# Substitutions in a nanobody directed at a helix-turn-helix protein

The target, a helix-turn-helix domain-containing protein from Kordiimonas sp., had this sequence, possibly a single domain: MDNLKRTIGQRVKLLRSARHLSQEQLAEEIGRGISSISKLERGIMMPGIDTLVLLAGALNCSLDDFVRPLEDTAMKAKGRGERAHLDQEAWAVLANLDNVELKAVISTARAISDLHKSRS

The starting nanobody was: QVQLVESGGGLVQVGGSLRLSCVVSGSISSLNVLGWYRQAPGKRREMVADIFITGNTNYAGSVKGRFTISRDNAKKTSYLQMNNVKPEDTGVYYCRLFSSGSYWGQGTQVTVSS

A model of the two together, with the target as the first chain:
């Protein structure tokens, strides 16, 4: 996949930024070099699976979260581009919530979803 | 719930050896990294060593050739063998698990005396 390194790098950057961590802070958190984090985020280097496990642990996400497409790879679909960006932002925000907080968000989202169904 | 319990800390003379152990309890992902971090008084916590489920290891430059990390996957245990210890190795040593999240032990004190 020509885009896999780019996707992983952009995902790591998004998640790191959502936690307000510098590249140096993330590198220190997982015990790796800042150059490795920089190269990985720029899509220059494919991280090993042990590095991905470290990142998933530090950023409180799953390995699957690193391979999902970003909104900028779907920018050619105008309306879907905005939707993809919103999905990414929502995911980053939700990843920082504890179970109680997340359940509250789910309840709100379900209520909105139920309202939409009644209009259709 | 995941818990990490360290043991084996204590007083050790310069040039001596000490072995730390960390037992993980609870349900964890098969893809995981076990690590050892340390914190000296007035300093930031730093990585010492880590080991992937398949045995791949990484070490801080300050401990390469002196410390060895290993793991026993059946016992869900990691070990840090500390050889030729130096005064700068003094600190609280924390076991850490990277899995579906990141988890810390409570720490065990290592004091290197002359």
């Amino acid at each position: 996949m020509d885009n896999l390194k780019r996707t992983i790098g952009q995902r790591v950057k998004l998640l790191r930024s959502a936690r307000h961590l510098s590249q140096e802070q993330l590198a220190e958190e997982i015990g790796r070099g800042i150059s490795s984090i920089s190269k990985l985020e720029r899509g220059i280097m494919m991280p090993g699976i042990d590095t991905l496990v470290l990142l998933a642990g530090a950023l409180n996400c799953s390995l699957d979260d690193f391979v999902r497409p970003l909104e900028d790879t779907a920018m050619k679909a105008k309306g879907r581009g905005e939707r993809a960006h919103l999905d990414q932002e929502a995911w980053a925000v939700l990843a920082n919530l504890d179970n109680v907080e997340l359940k509250a968000v789910i309840s709100t989202a379900r209520a909105i979803s139920d309202l939409h169904k009644s209009r259709s | 719930q995941v818990q990490l319990v360290e043991s084996g800390g204590g007083l050790v003379q310069v040039g001596g050896s000490l072995r730390l152990s960390c037992v993980v309890s609870g349900s964890i992902s098969s893809l995981n990294v076990l690590g050892w971090y340390r914190q000296a008084p007035g300093k930031r916590r730093e990585m010492v060593a880590d080991i992937f489920i398949t045995g791949n290891t990484n070490y801080a430059g300050s401990v390469k050739g002196r410390f060895t990390i290993s793991r026993d996957n059946a016992k869900k245990t990691s070990y840090l063998q500390m050889n030729n210890v130096k005064p700068e190795d003094t600190g609280v040593y924390y076991c850490r698990l990277f899995s579906s999240g990141s988890y810390w032990g409570q720490g065990t004190q290592v004091t290197v005396s002359s």

Residues are numbered sequentially along each chain, without an antibody numbering scheme. All structures and binding outcomes were estimated by computation, and none was measured.

The site combined a hydrophobic helical surface with charged neighbours. Binder V33 and F98 packed on target V53 and L54, binder F52 on target I49 and D50, and binder S102 on target G57. Binder R44, R96 and D50 formed salt bridges with target E28, E29 and R32, respectively. Every substitution below was made in the binder, starting from the best design so far.

## 1. N56K

Our model estimated that N56K boosted binding. In CDR2, N56 had made no steady contact, whereas lysine packed against target D50 and formed a salt bridge with it. Its length and positive charge probably suited this acidic residue. K56 was carried forward.

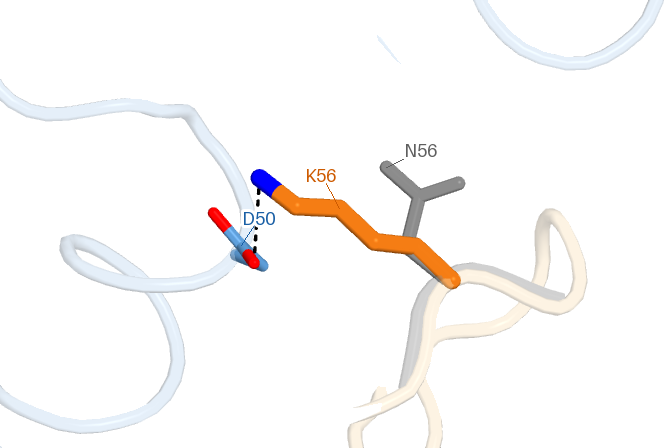
N56K beside target D50, with the old side chain gray, the new one orange and target residues blue. Here and below, any dashes link polar atoms that lie close in one sampled model; some don't hold up in repeat predictions, and the text doesn't count them.

## 2. S30E and N32D

With S30E and N32D, the binder was predicted to bind far more loosely. In CDR1, S30 had lacked steady contacts and N32 had only grazed target V53. The candidate could not be placed reliably. Added negative charge may have suited this partly acidic site poorly, but neither substitution was tested alone.

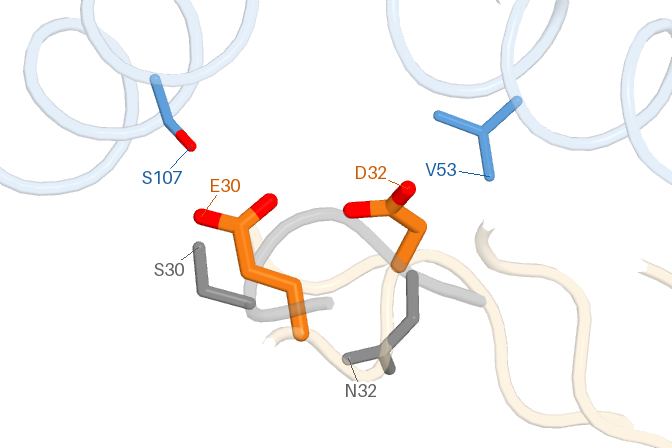
S30E and N32D with target V53 and S107.

## 3. F52Y

The F52Y candidate's predicted engagement with the target faded sharply. F52 in CDR2 had packed on target I49 and D50, and tyrosine gave no dependable binding geometry. Since it adds only a hydroxyl, the pocket may have lacked room or a partner for that group.

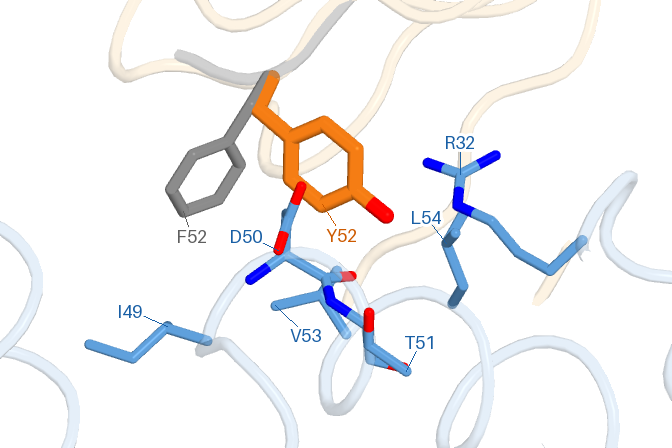
F52Y among target R32, I49, D50, V53 and L54.

## 4. S100N and G101R

Predicted binding strength with S100N and G101R seemed higher than for the best design so far. In CDR3, S100 had brushed target N60 and C61, whereas N100 made a backbone-to-backbone hydrogen bond with C61. R101, like the glycine before it, touched the target only lightly.

Binder S99 and S102 also gained backbone hydrogen bonds with target G57, and binder F98 now packed on it. This suggested a better-seated loop, although the credit could not be divided. Both substitutions were kept.

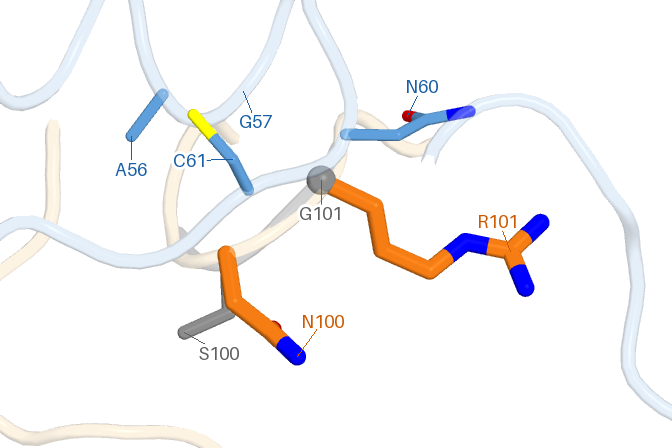
S100N and G101R beside target A56, G57, N60 and C61.

## 5. R101Y

Our model estimated that R101Y diminished binding. Arginine had skimmed target A56, G57 and N60, while tyrosine packed on N60. The closer contact brought no benefit, perhaps because arginine's charge or flexibility mattered more.

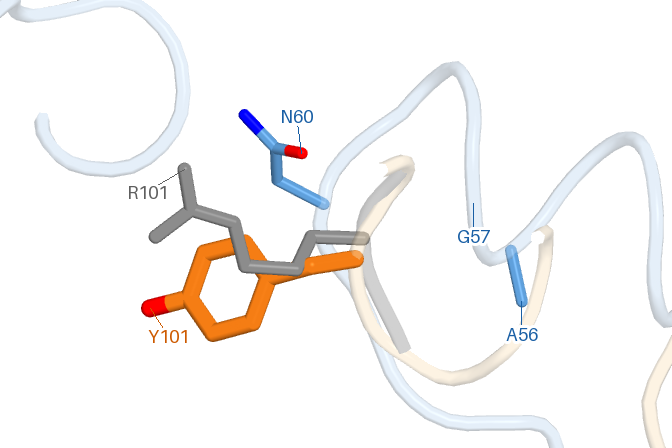
R101Y beside target A56, G57 and N60.

## 6. F98Y

F98Y was predicted to loosen binding greatly. The CDR3 phenylalanine had covered target V53, L54 and G57, and its replacement left the complex unresolved. Burying a hydroxyl against this nonpolar surface was plausibly costly.

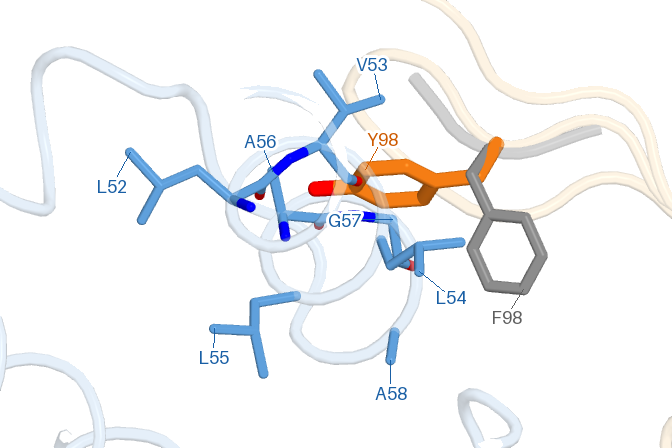
F98Y with target V53, L54, G57 and neighbouring residues.

## 7. S102Y

The S102Y candidate's modelled engagement fell steeply. S102 had packed on target G57 and hydrogen-bonded to its backbone, but tyrosine yielded no reliable arrangement. Glycine lets a partner approach closely, and a large ring probably obstructed that approach.

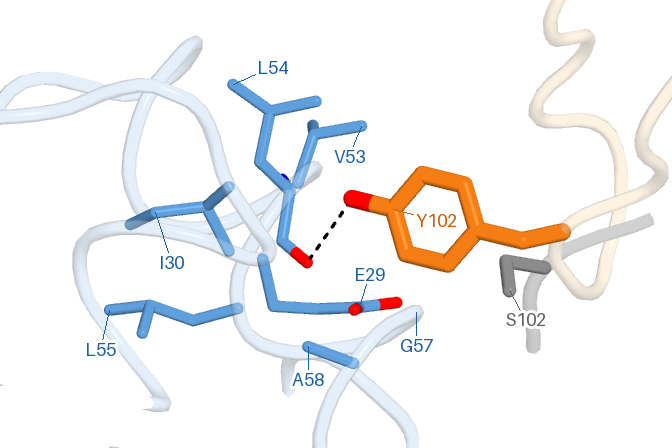
S102Y near target I30, L54, G57 and A58.

## 8. L31F and F52Y

Computed binding strength with L31F and F52Y was far lower. L31 in CDR1 had packed on target V53 and L63, and F52 on target I49 and D50. No credible complex emerged. F52Y alone had done the same, so little could be learned about L31F.

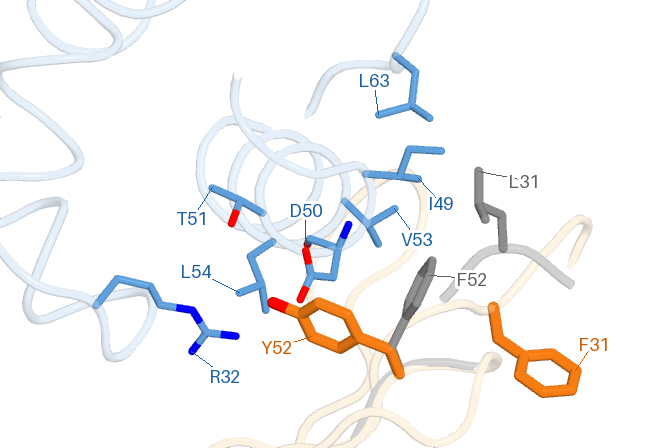
L31F and F52Y with target I49, D50, V53 and L63.

## 9. N32W and F52Q

Our model estimated that N32W with F52Q greatly diminished binding, and it could not position the binder confidently. The pair added bulk where N32 had grazed target V53 and removed the ring covering target I49 and D50. Either could have been responsible.

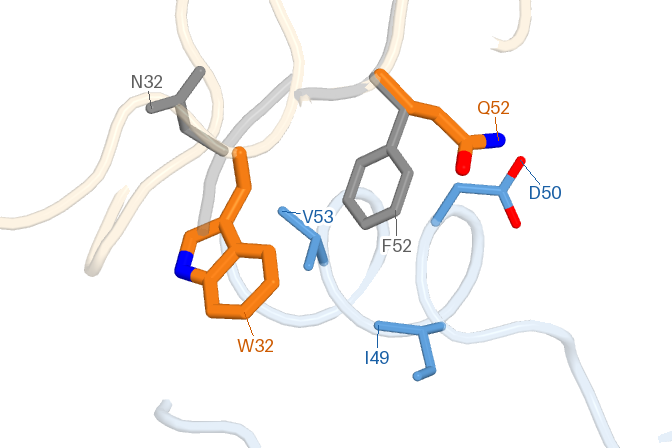
N32W and F52Q with target I49, D50 and V53.

## 10. L31Q and F98E

With L31Q and F98E, the binder was expected to bind much more loosely. Both original residues had packed on target V53, with L31 also reaching L63 and F98 reaching L54 and G57. The candidate's placement was uncertain, consistent with polar and charged groups being poor substitutes on a hydrophobic patch.

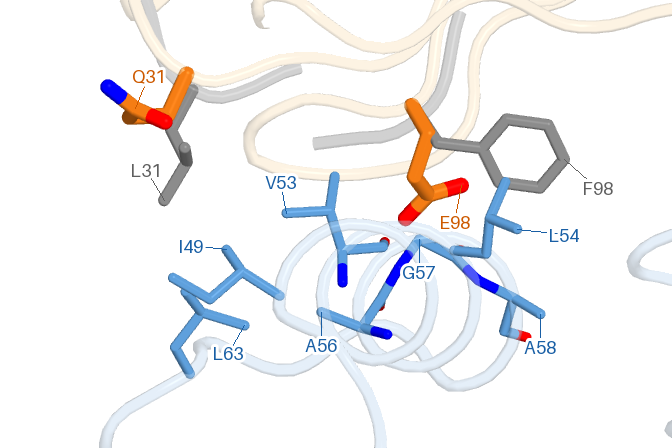
L31Q and F98E with target V53, L54, G57 and L63.

## 11. D50W and S102L

Predicted engagement dropped heavily with D50W and S102L, and no trustworthy geometry was found. Tryptophan could not replace the salt bridge from binder D50 in CDR2 to target R32, while leucine added bulk where S102 had met target G57. Their effects were not separated.

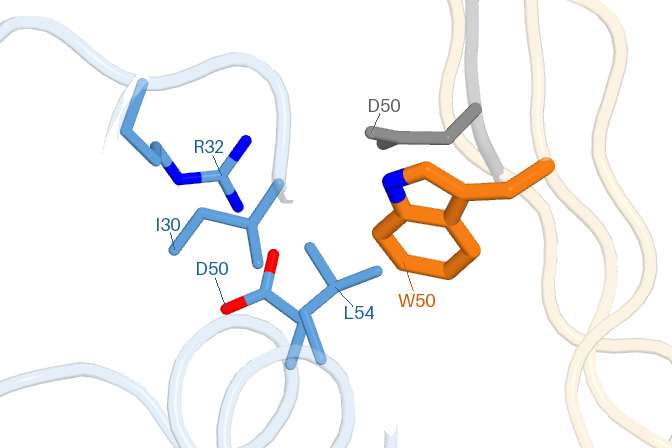
D50W among target I30, R32, D50 and L54.

## 12. L31F and R101F

Modelled binding strength with L31F and R101F seemed far below that of the best design so far. F31 kept leucine's contact with target L63 but exchanged V53 for I49. F101 packed on target N60, as tyrosine had. Losing the V53 contact or the arginine may have contributed.

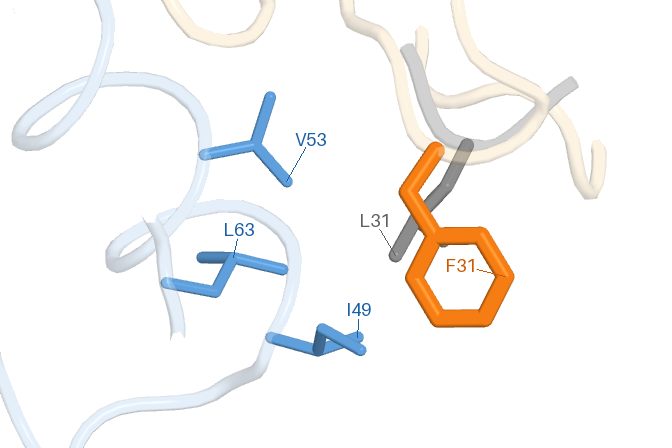
L31F with target I49, V53 and L63.

## 13. S99N

Our model estimated that S99N strongly diminished binding. S99 in CDR3 had formed a backbone hydrogen bond with target G57, and asparagine left the binding mode undetermined. Although that bond needs no particular side chain, the loop shape supporting it may have required a small one.

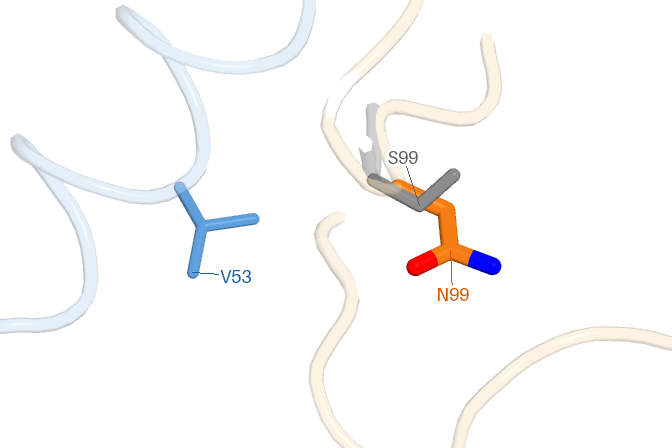
S99N near target V53.

## 14. N100P

N100P was predicted to make binding far looser. The backbone hydrogen bond at this position switched from target C61 to G57, and binder S99 and S102 lost theirs to G57. Proline has no amide hydrogen and restricts the backbone, which probably reshaped the loop.

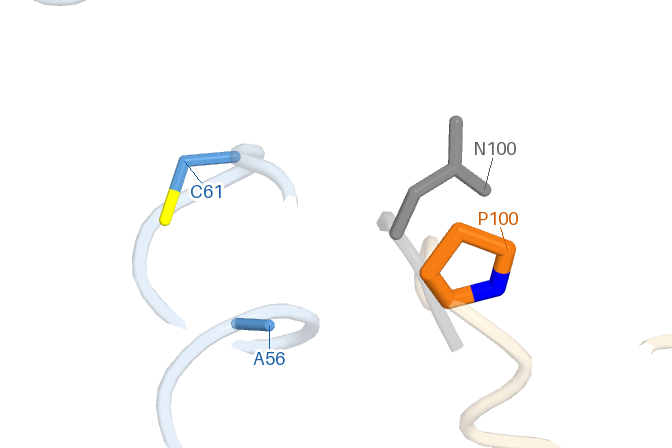
N100P beside target A56 and C61.

## 15. R101N

The R101N candidate's computed engagement weakened. Asparagine kept the same light contacts with target A56, G57 and N60, and binder F98 gained packing on target I30. The contacts did not explain the decline, although positive charge was again removed.

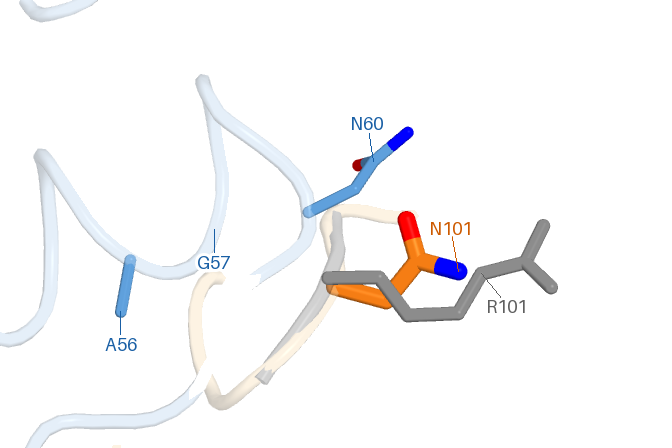
R101N beside target A56, G57 and N60.

## 16. S30G

Predicted binding strength for S30G seemed higher than for the best design so far. Neither serine nor glycine touched the target steadily, so any effect was presumably indirect, perhaps through greater backbone freedom in CDR1. G30 was carried forward.

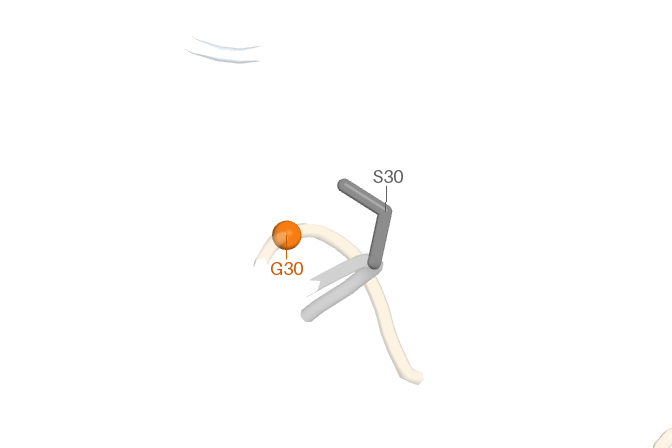
S30G, with no target residue close enough to be drawn.

## 17. N100W

Our model estimated that N100W greatly diminished binding. Tryptophan preserved the backbone hydrogen bond with target C61, but binder L31 lost its packing on target V53. The bulky ring may have shifted the binder, and keeping that bond was evidently insufficient.

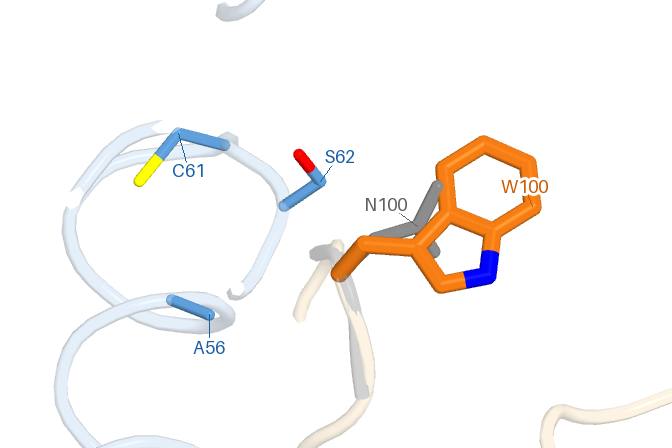
N100W beside target A56, C61 and S62.

## 18. R101Y with G30 present

Repeated on the design carrying G30, R101Y was again predicted to loosen binding. Tyrosine once more replaced arginine's light contacts with packing on target N60, and this time binder L31 also lost contact with target V53. The preference for arginine thus held in both backgrounds.

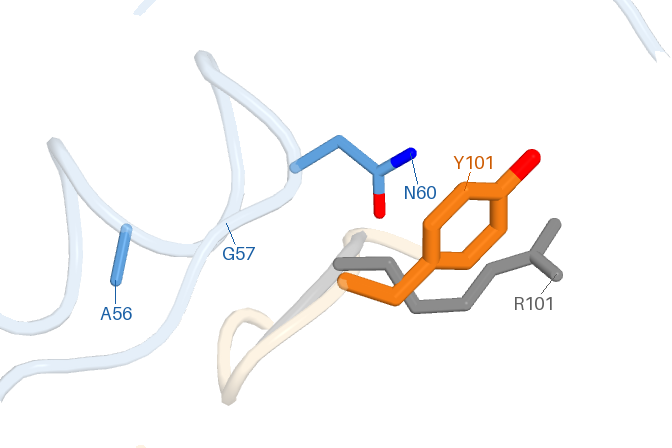
R101Y with target A56, G57 and N60.

## 19. F98R

The F98R candidate's expected engagement faded markedly, with no reliable placement on the target. A charged side chain replaced the ring over target V53, L54 and G57. As with tyrosine and glutamate, polarity probably suited this position poorly.

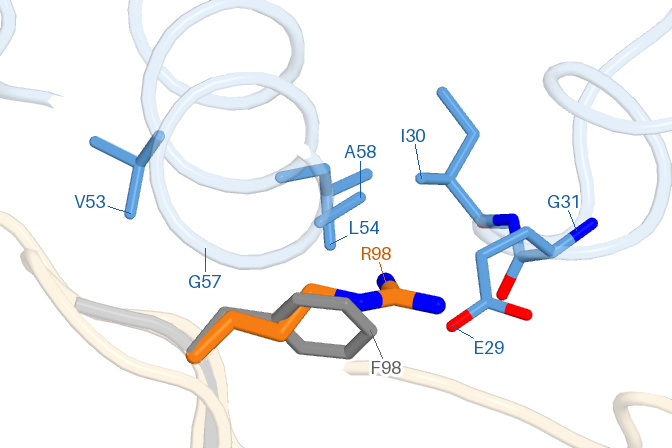
F98R among target E29, I30, V53, L54 and G57.

## The resulting design and the target's preferences

The best design overall, candidate 16, combined S30G, N56K, S100N and G101R. It had a confidently modelled interface and was predicted to bind far better than the starting nanobody.

Its sequence was: QVQLVESGGGLVQVGGSLRLSCVVSGSISGLNVLGWYRQAPGKRREMVADIFITGKTNYAGSVKGRFTISRDNAKKTSYLQMNNVKPEDTGVYYCRLFSNRSYWGQGTQVTVSS

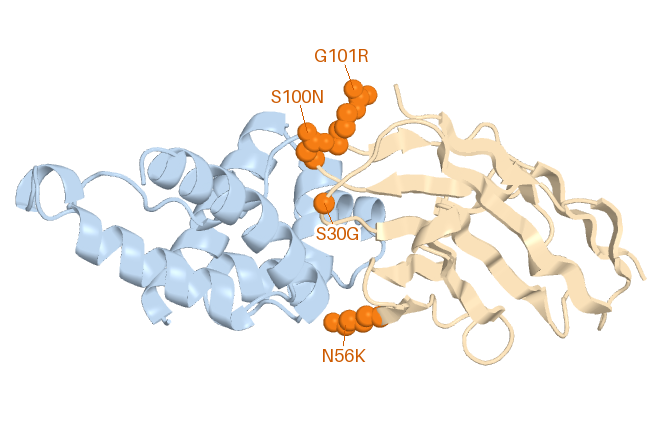
The final complex, with the target pale blue, the binder pale orange and side chains that differ from the start as orange spheres.

The predictions favored a nonpolar centre, with binder L31, V33 and F98 over target V53 and L54, and binder F52 against target I49 and D50. Even an added hydroxyl was disfavored on either phenylalanine. Around this centre they favored complementary charge, most clearly binder K56 opposite target D50. The salt bridges from binder R44, R96 and D50 persisted, although none was tested in isolation.

In CDR3, the predictions favored small serines at 99 and 102 and asparagine at 100, with their backbones bonded to target G57 and C61. Arginine was preferred to tyrosine or asparagine at binder position 101, and glycine to serine at 30, despite little or no direct contact. The changes to avoid were polar groups on the central rings, larger side chains at 99 and 102, and proline or tryptophan at 100.